A glutamate sat at the heart of this binding site, on a helix of a bacterial carrier domain-containing protein. The starting binder, a 120-residue nanobody, met its charge with basic side chains and laid a leucine alongside it.

The target sequence was: MTNFEKIALLEEMMELGEGSLSEETVLADIEEWDSMAALSLIFLMSENFGKELKGPQIRKLKTIKDIIDIMV

The starting nanobody was: QVQLQESGGGLVQPGGSLRLSCTASESLKRILRFGWYRQISGKERELVARIRRFGLKPDYSDSVKGRFTITRDNTKNTVYLQMNSLKRGDTAVYYCNAKEVDETSYREIWGQGTQVTVSS

Computed backbone of the complex, before any changes:
Amino acid sequence: MTNFEKIALLEEMMELGEGSLSEETVLADIEEWDSMAALSLIFLMSENFGKELKGPQIRKLKTIKDIIDIMV
Amino acid sequence: QVQLQESGGGLVQPGGSLRLSCTASESLKRILRFGWYRQISGKERELVARIRRFGLKPDYSDSVKGRFTITRDNTKNTVYLQMNSLKRGDTAVYYCNAKEVDETSYREIWGQGTQVTVSS
């Protein structure tokens, strides 16, 4: 899965426009990055990557690149 | 290439129900979202309902909220639109739509449409 595809999934998950996110985007600056988005990310990681993302791991995420790096 | 096939349209009385189905020809893994759109005669195509692959809840147009329900069955590569409490104003051609992503681009895919007619 390319970084373009990973970013596209995150944009759709948060109901953001195409091309609105980049690797450098800070999660705290994204209004749509809330507790509901975190729940959606847990589901995304389980369904697409077979990983069980937990609360402590979510709290360590700071940028879109941090999320992309675990989408493996 | 993903292809979409709608079914389940037909003639129904006001207050009745129909269930539309949309089956994808391939796996849903590249699909970002599904939507149902409709075109009422003489009007532009409009969104009815949308379900995102990883979103928590579907979106509905105001005109169908509380009456229509979109659901997805990944085991059958199928998306459904349950239409309850149908009104004459719901008469339209209903189109299934999907948005997919490949390595470098987005693509929208449309079904051919299925007619829903609400008449006594």

That glutamate was target E12. Numbering here runs sequentially along each chain and follows no antibody scheme. Around E12, the target offered more acid, including E5, E15 and E18, and hydrophobic surface, including F4, L9, M13 and L44. Every structure and binding effect was computed, and none was measured. Each candidate was made from the best design so far, the incumbent, and judged against it.

## L to M at position 56

We began in the binder's CDR2, where L56 rested against target M36. The binder bearing methionine was predicted to engage the target about as tightly as the starting design, which remained the incumbent. Methionine lay against the same residue, so one hydrophobic side chain apparently stood in for the other.

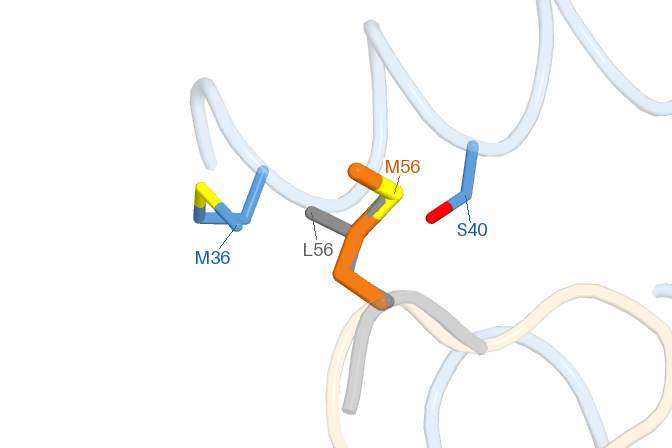
L to M at position 56, with the old side chain gray, the new one orange, and target M36 and S40 blue. Throughout, dashed lines are the polar contacts of just the one model drawn; the description keeps to bonds found in a majority of the models.

## K to R at position 99

In CDR3, K99 formed salt bridges with target E12 and E18. Under the mutation to arginine, predicted binding was far better, and this candidate became the incumbent.

Arginine kept only the bridge to E18. Elsewhere, binder K29 reached target N48 and binder F54 reached target M13, while binder Y106 lost a hydrogen bond to target E11. Arginine's broad, charged tip may have suited E18 and let the loops settle differently.

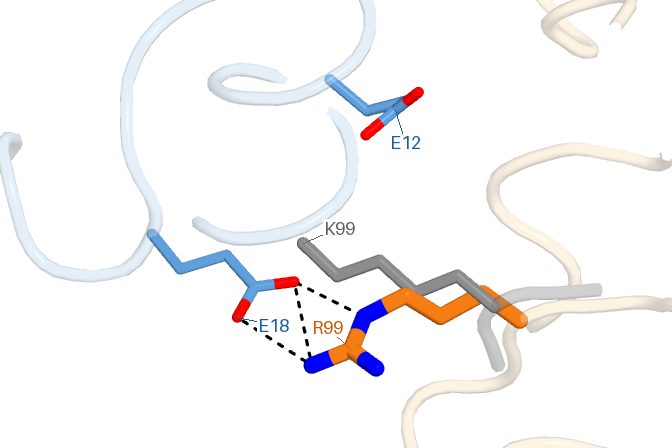
K to R at position 99, with target E12 and E18.

## F to G at position 54

The ring of F54, in CDR2, spread across target L9, M13, F43, L44, E47 and N48. If glycine was introduced here, the prediction went, binding would weaken, so the incumbent stayed.

Glycine only grazed that surface, and binder K29 and L56 lost their holds on target N48 and M36. Although binder R53 picked up some packing, removing the ring probably left the hydrophobic patch poorly covered.

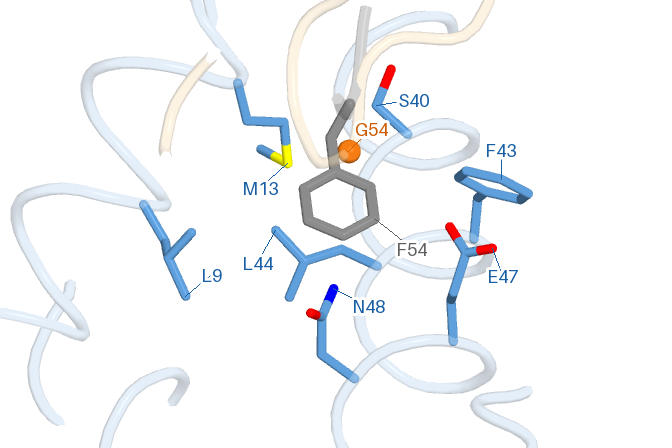
F to G at position 54, with target residues including L9, M13, F43 and L44.

## E to G at position 103

E103, in CDR3, made backbone hydrogen bonds to target T2 and E5. The glycine variant showed better predicted binding and took over as incumbent.

Glycine kept the bond to E5, though not to T2, and binder K29 gained contact with target M1. Removing a negative charge near an acidic surface may have helped in this version of the loop, but the contacts did not settle the matter.

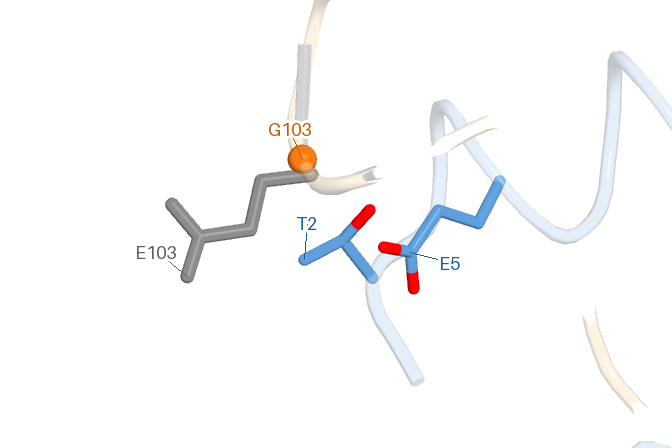
E to G at position 103, with target T2 and E5.

## R to V at position 53

Back in CDR2, R53 hydrogen-bonded to target N48. For the mutation to valine, the computed call was weaker binding than the incumbent's, and arginine stayed.

Valine found no lasting contact, and binder K29 came away from target M1 and N48. In this loop, with F54 beside it, valine seemed to surrender a polar interaction and offer nothing in exchange.

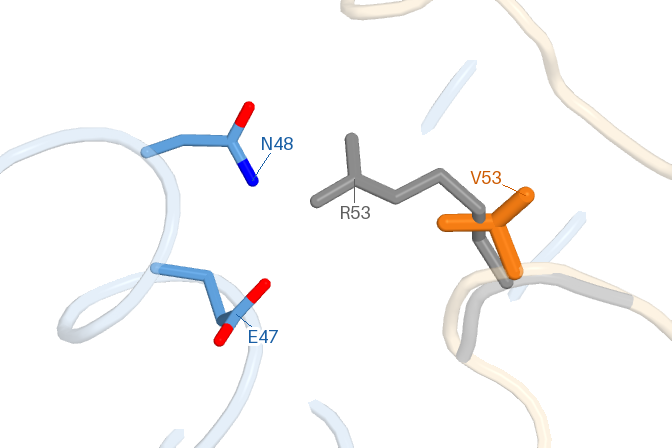
R to V at position 53, with target E47 and N48.

## F to I at position 34

F34, in CDR1, had no persistent contact with the target. The isoleucine variant brought a large loss in predicted affinity and was dropped.

Isoleucine did not engage the target either, but other contacts shifted, and binder K29 lost target M1 and N48. Direct contacts could not explain this result. Perhaps the aromatic ring supported the binding loops from within the nanobody.

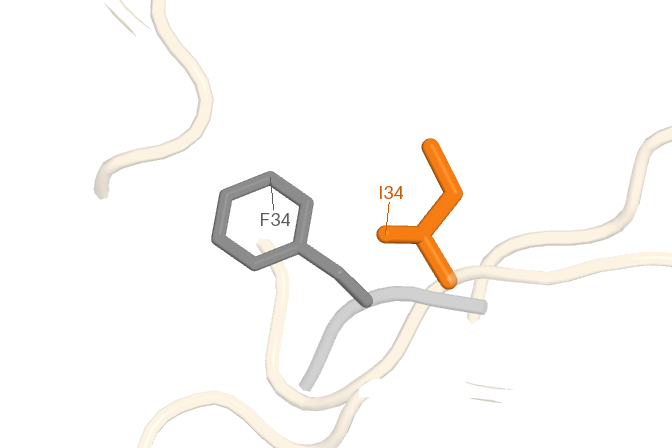
F to I at position 34, with no target residue near enough to be drawn.

## L to I at position 56

Binder L56 still leaned on target M36. The candidate bearing isoleucine was modelled as holding the target about as tightly as the incumbent, which kept its place. Isoleucine touched M36 too, suggesting, as methionine had, that the exact hydrophobic shape mattered little here.

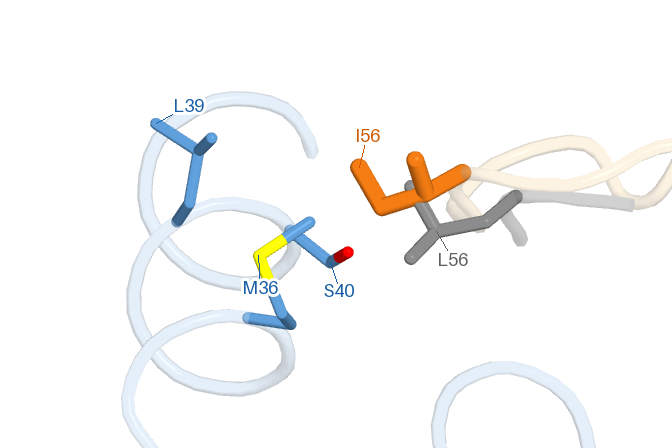
L to I at position 56, with target M36, L39 and S40.

## T to L at position 104

T104, in CDR3, sat against the ring of target F4. With leucine in its place, predicted binding was far worse, and threonine was retained.

Leucine still touched F4, but binder R52 lost its salt bridge to target E15, and binder K29 lost target M1. The larger side chain may have nudged the nanobody out of position, even though leucine ordinarily makes a good neighbor for an aromatic ring.

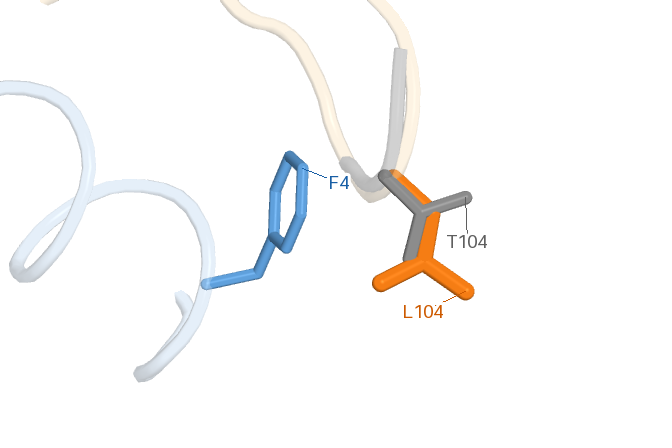
T to L at position 104, with target F4.

## Y to I at position 106

Further along CDR3, Y106 lay across target F4, A8 and E18. Once isoleucine was introduced, binding was expected to weaken sharply, and the incumbent stood.

This candidate could not be placed reliably on the target, so there were no new contacts to read. A short, branched side chain was presumably a poor substitute for a broad ring.

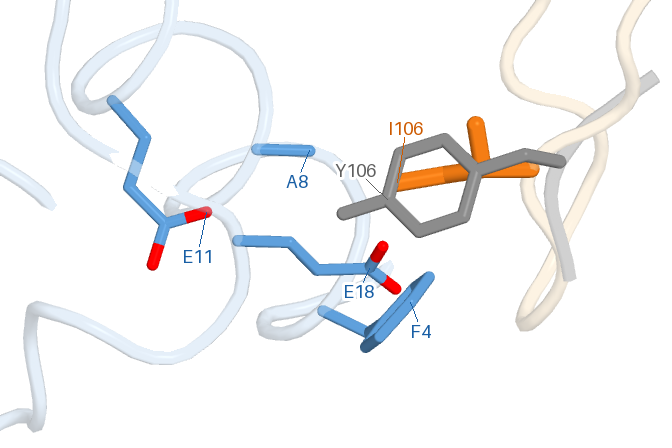
Y to I at position 106, with target F4, A8, E11 and E18.

## Y to F at position 106

The next mutation took just the hydroxyl from that tyrosine, which touched target F4, A8 and E18. The phenylalanine variant showed poorer predicted binding and was set aside.

The ring kept the same partners, while contacts shifted elsewhere. The hydroxyl may have suited the acidic surroundings, although its earlier bond to target E11 was already absent in the incumbent, so the contacts gave no clear explanation.

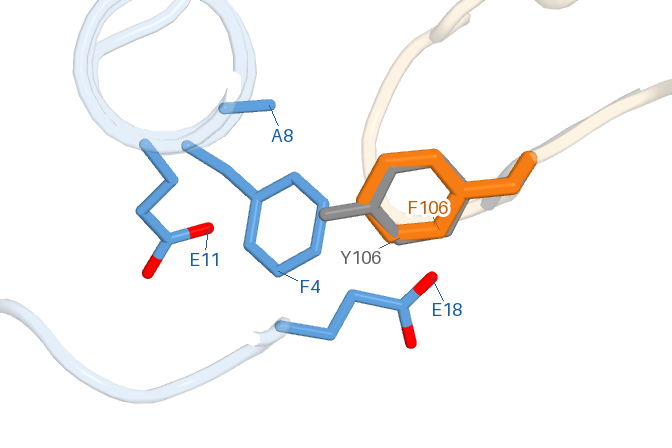
Y to F at position 106, with target F4, A8, E11 and E18.

## Y to L at position 106

Leucine then replaced the same tyrosine over target F4, A8 and E18. The computed verdict was greatly weakened binding, and the incumbent kept Y106.

As with isoleucine, no trustworthy bound arrangement emerged. Both aliphatic side chains had cost more than phenylalanine, which suggested that the flat aromatic ring mattered most and the hydroxyl added something further.

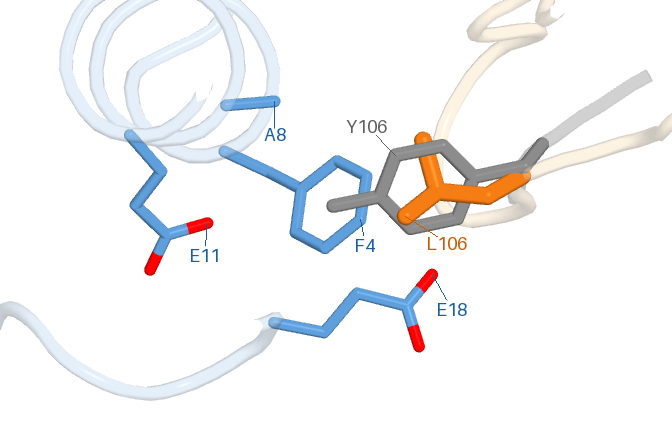
Y to L at position 106, with target F4, A8, E11 and E18.

## R to L at position 52

R52, in CDR2, lay along target E12 and E15 and formed a salt bridge with E15. Changing it to leucine gave a loss in predicted affinity, so arginine remained.

Leucine touched both glutamates but could not pair with their charges, and binder F54 and K29 lost some packing. This acidic stretch probably needed a positive partner as well as cover.

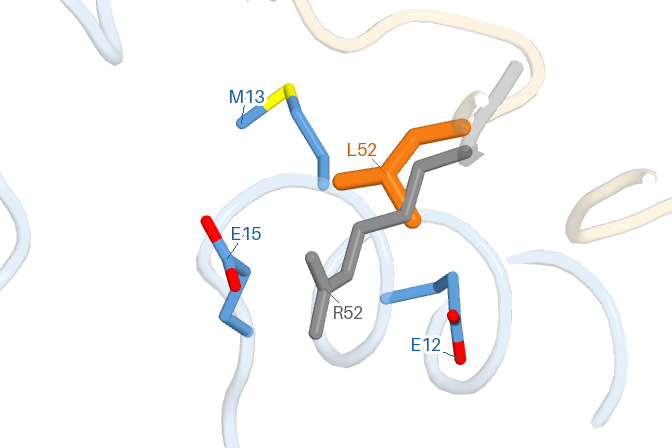
R to L at position 52, with target E12, M13 and E15.

## D to R at position 102

D102, in CDR3, held its negative charge close to that of target E5. The binder bearing arginine was predicted to engage the target more tightly than the incumbent, and replaced it.

Arginine only brushed E5, while binder N74, in the framework, gained a hydrogen bond to target E47. With no new salt bridge in evidence, relief of repulsion was the likelier explanation.

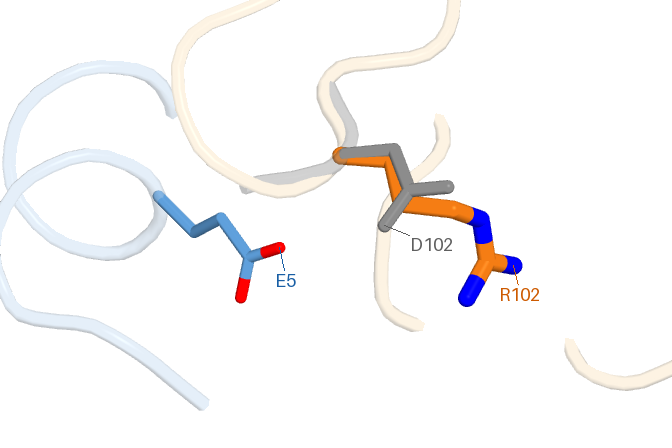
D to R at position 102, with target E5.

## L to Y at position 32

L32, in CDR1, nestled among target A8, L9 and E12. Under the mutation to tyrosine, computed binding was far worse, and the candidate was discarded.

No dependable structure of the complex was obtained. The leucine had fitted closely against the helix, and a longer, rigid ring with a polar tip plausibly had no room there.

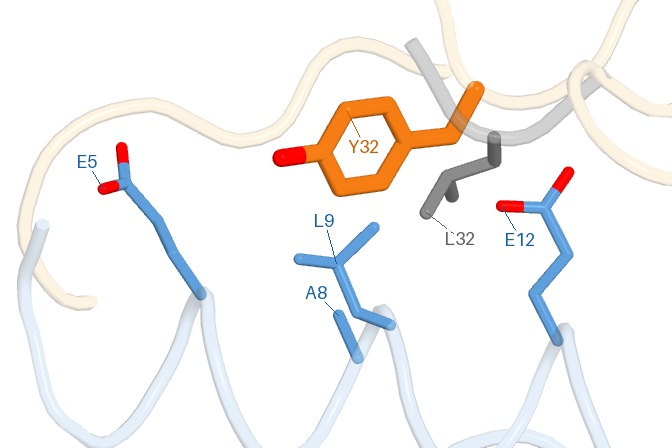
L to Y at position 32, with target E5, A8, L9 and E12.

## R to V at position 53 and F to G at position 54

Two CDR2 mutations now returned together. In the incumbent, R53 made a salt bridge to target E47 and a hydrogen bond to target N48, while F54 covered target M13, F43, L44, E47 and N48. With both introduced, binding was predicted to improve, and the pair was carried forward.

Valine now settled onto target L9, E12, M13 and L44, and glycine skimmed the surface. Binder L56 gained target L39 and F43, and binder R30 gained target M1, though binder R52 and N74 lost hydrogen bonds.

Each mutation had been unfavorable alone, albeit in earlier incumbents. Most likely, removing the ring opened space for valine, which then covered hydrophobic surface that glycine could not. The credit belonged to the pair.

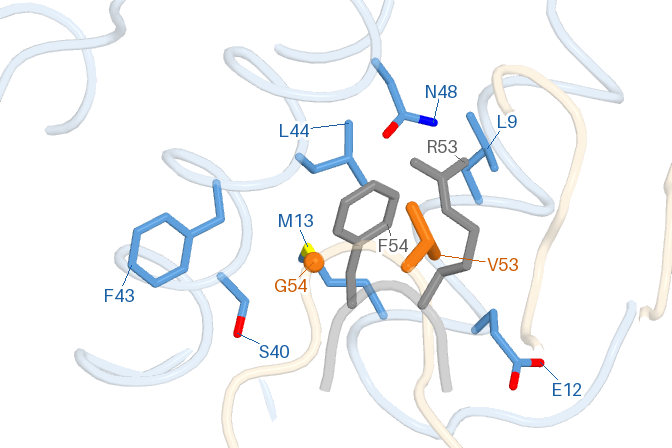
R to V at position 53 and F to G at position 54, with target residues including L9, E12, M13, F43 and L44.

## G to E at position 103

This mutation restored the original glutamate where binder G103 made a backbone hydrogen bond to target E5. The variant showed essentially unchanged predicted binding, so glycine stayed.

The bond survived, though binder K29 lost packing against target M1 and F49. Glycine's earlier advantage thus seemed to depend on context. Perhaps glutamate was easier to tolerate once binder position 102 was no longer acidic.

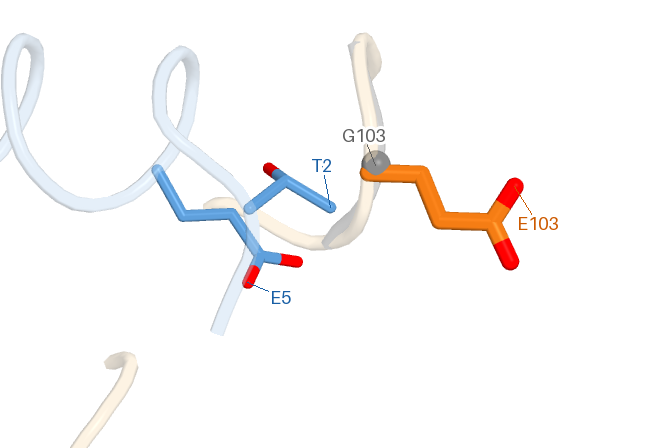
G to E at position 103, with target T2 and E5.

## G to A at position 103

Alanine added a methyl group to the same glycine, whose backbone bonded to target E5. The computed call was binding about level with the incumbent's, and the mutation was not kept. The bond persisted, while binder K29 lost target F49. An interaction made by the backbone apparently asked little of the side chain.

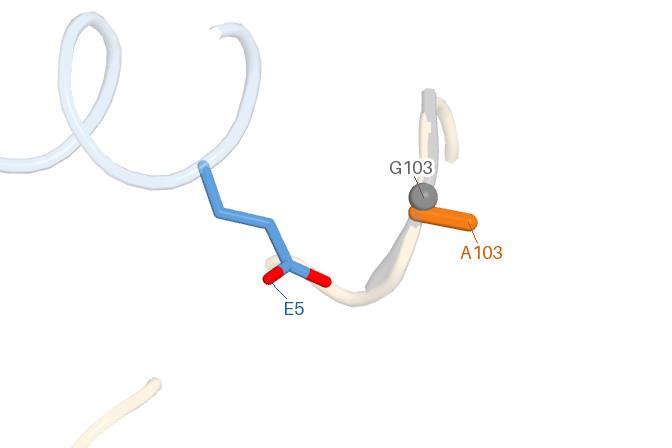
G to A at position 103, with target E5.

## K to L at position 29

K29, in CDR1, touched target M1 and F49 and made a backbone hydrogen bond to target N48. The leucine variant came out near parity in predicted affinity, leaving the incumbent in place.

Leucine lost the hydrogen bond but rested against M1, N48 and F49. Lysine's charge therefore seemed dispensable, with its hydrocarbon stem probably supplying the packing.

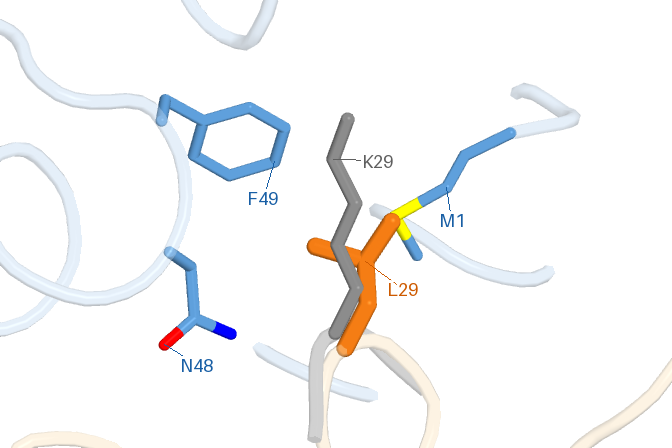
K to L at position 29, with target M1, N48 and F49.

## What this target wanted

The best design overall was the candidate that introduced R to V at position 53 together with F to G at position 54. It also carried K to R at position 99, D to R at position 102 and E to G at position 103. Its predicted binding was far better than the starting nanobody's, and its interface was modelled with confidence.

Its sequence was: QVQLQESGGGLVQPGGSLRLSCTASESLKRILRFGWYRQISGKERELVARIRVGGLKPDYSDSVKGRFTITRDNTKNTVYLQMNSLKRGDTAVYYCNAREVRGTSYREIWGQGTQVTVSS

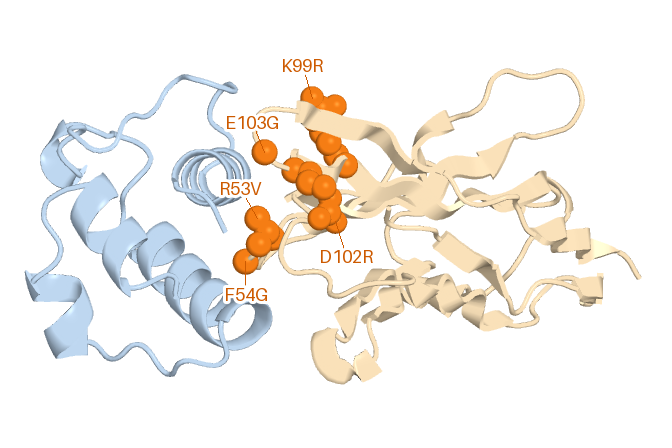
The whole final complex, with the target pale blue, the binder pale orange, and the side chains that differ from the start as orange spheres.

The predictions favored positive charge facing the target's glutamates. Binder R33 and R52 paired with target E12, and binder R99, preferred to lysine, paired with target E18. Near target E5, arginine did better than aspartate at binder position 102.

They also favored closely fitted packing: binder L32 against target A8 and L9, tyrosine at binder position 106 across target F4 and A8, and the small binder T104 beside target F4. Binder V101 shared that surface but, like R33, was never varied. The target's patch around M13 and L44 called for hydrophobic cover, best supplied by binder V53 with glycine next door.

Binder positions 29, 56 and, in the final setting, 103 tolerated the substitutions tried. The changes to avoid, by these predictions, were extra bulk at 32 or 104, loss of the aromatic ring at 34 or 106, loss of the charge at 52, and either mutation at 53 and 54 without its partner.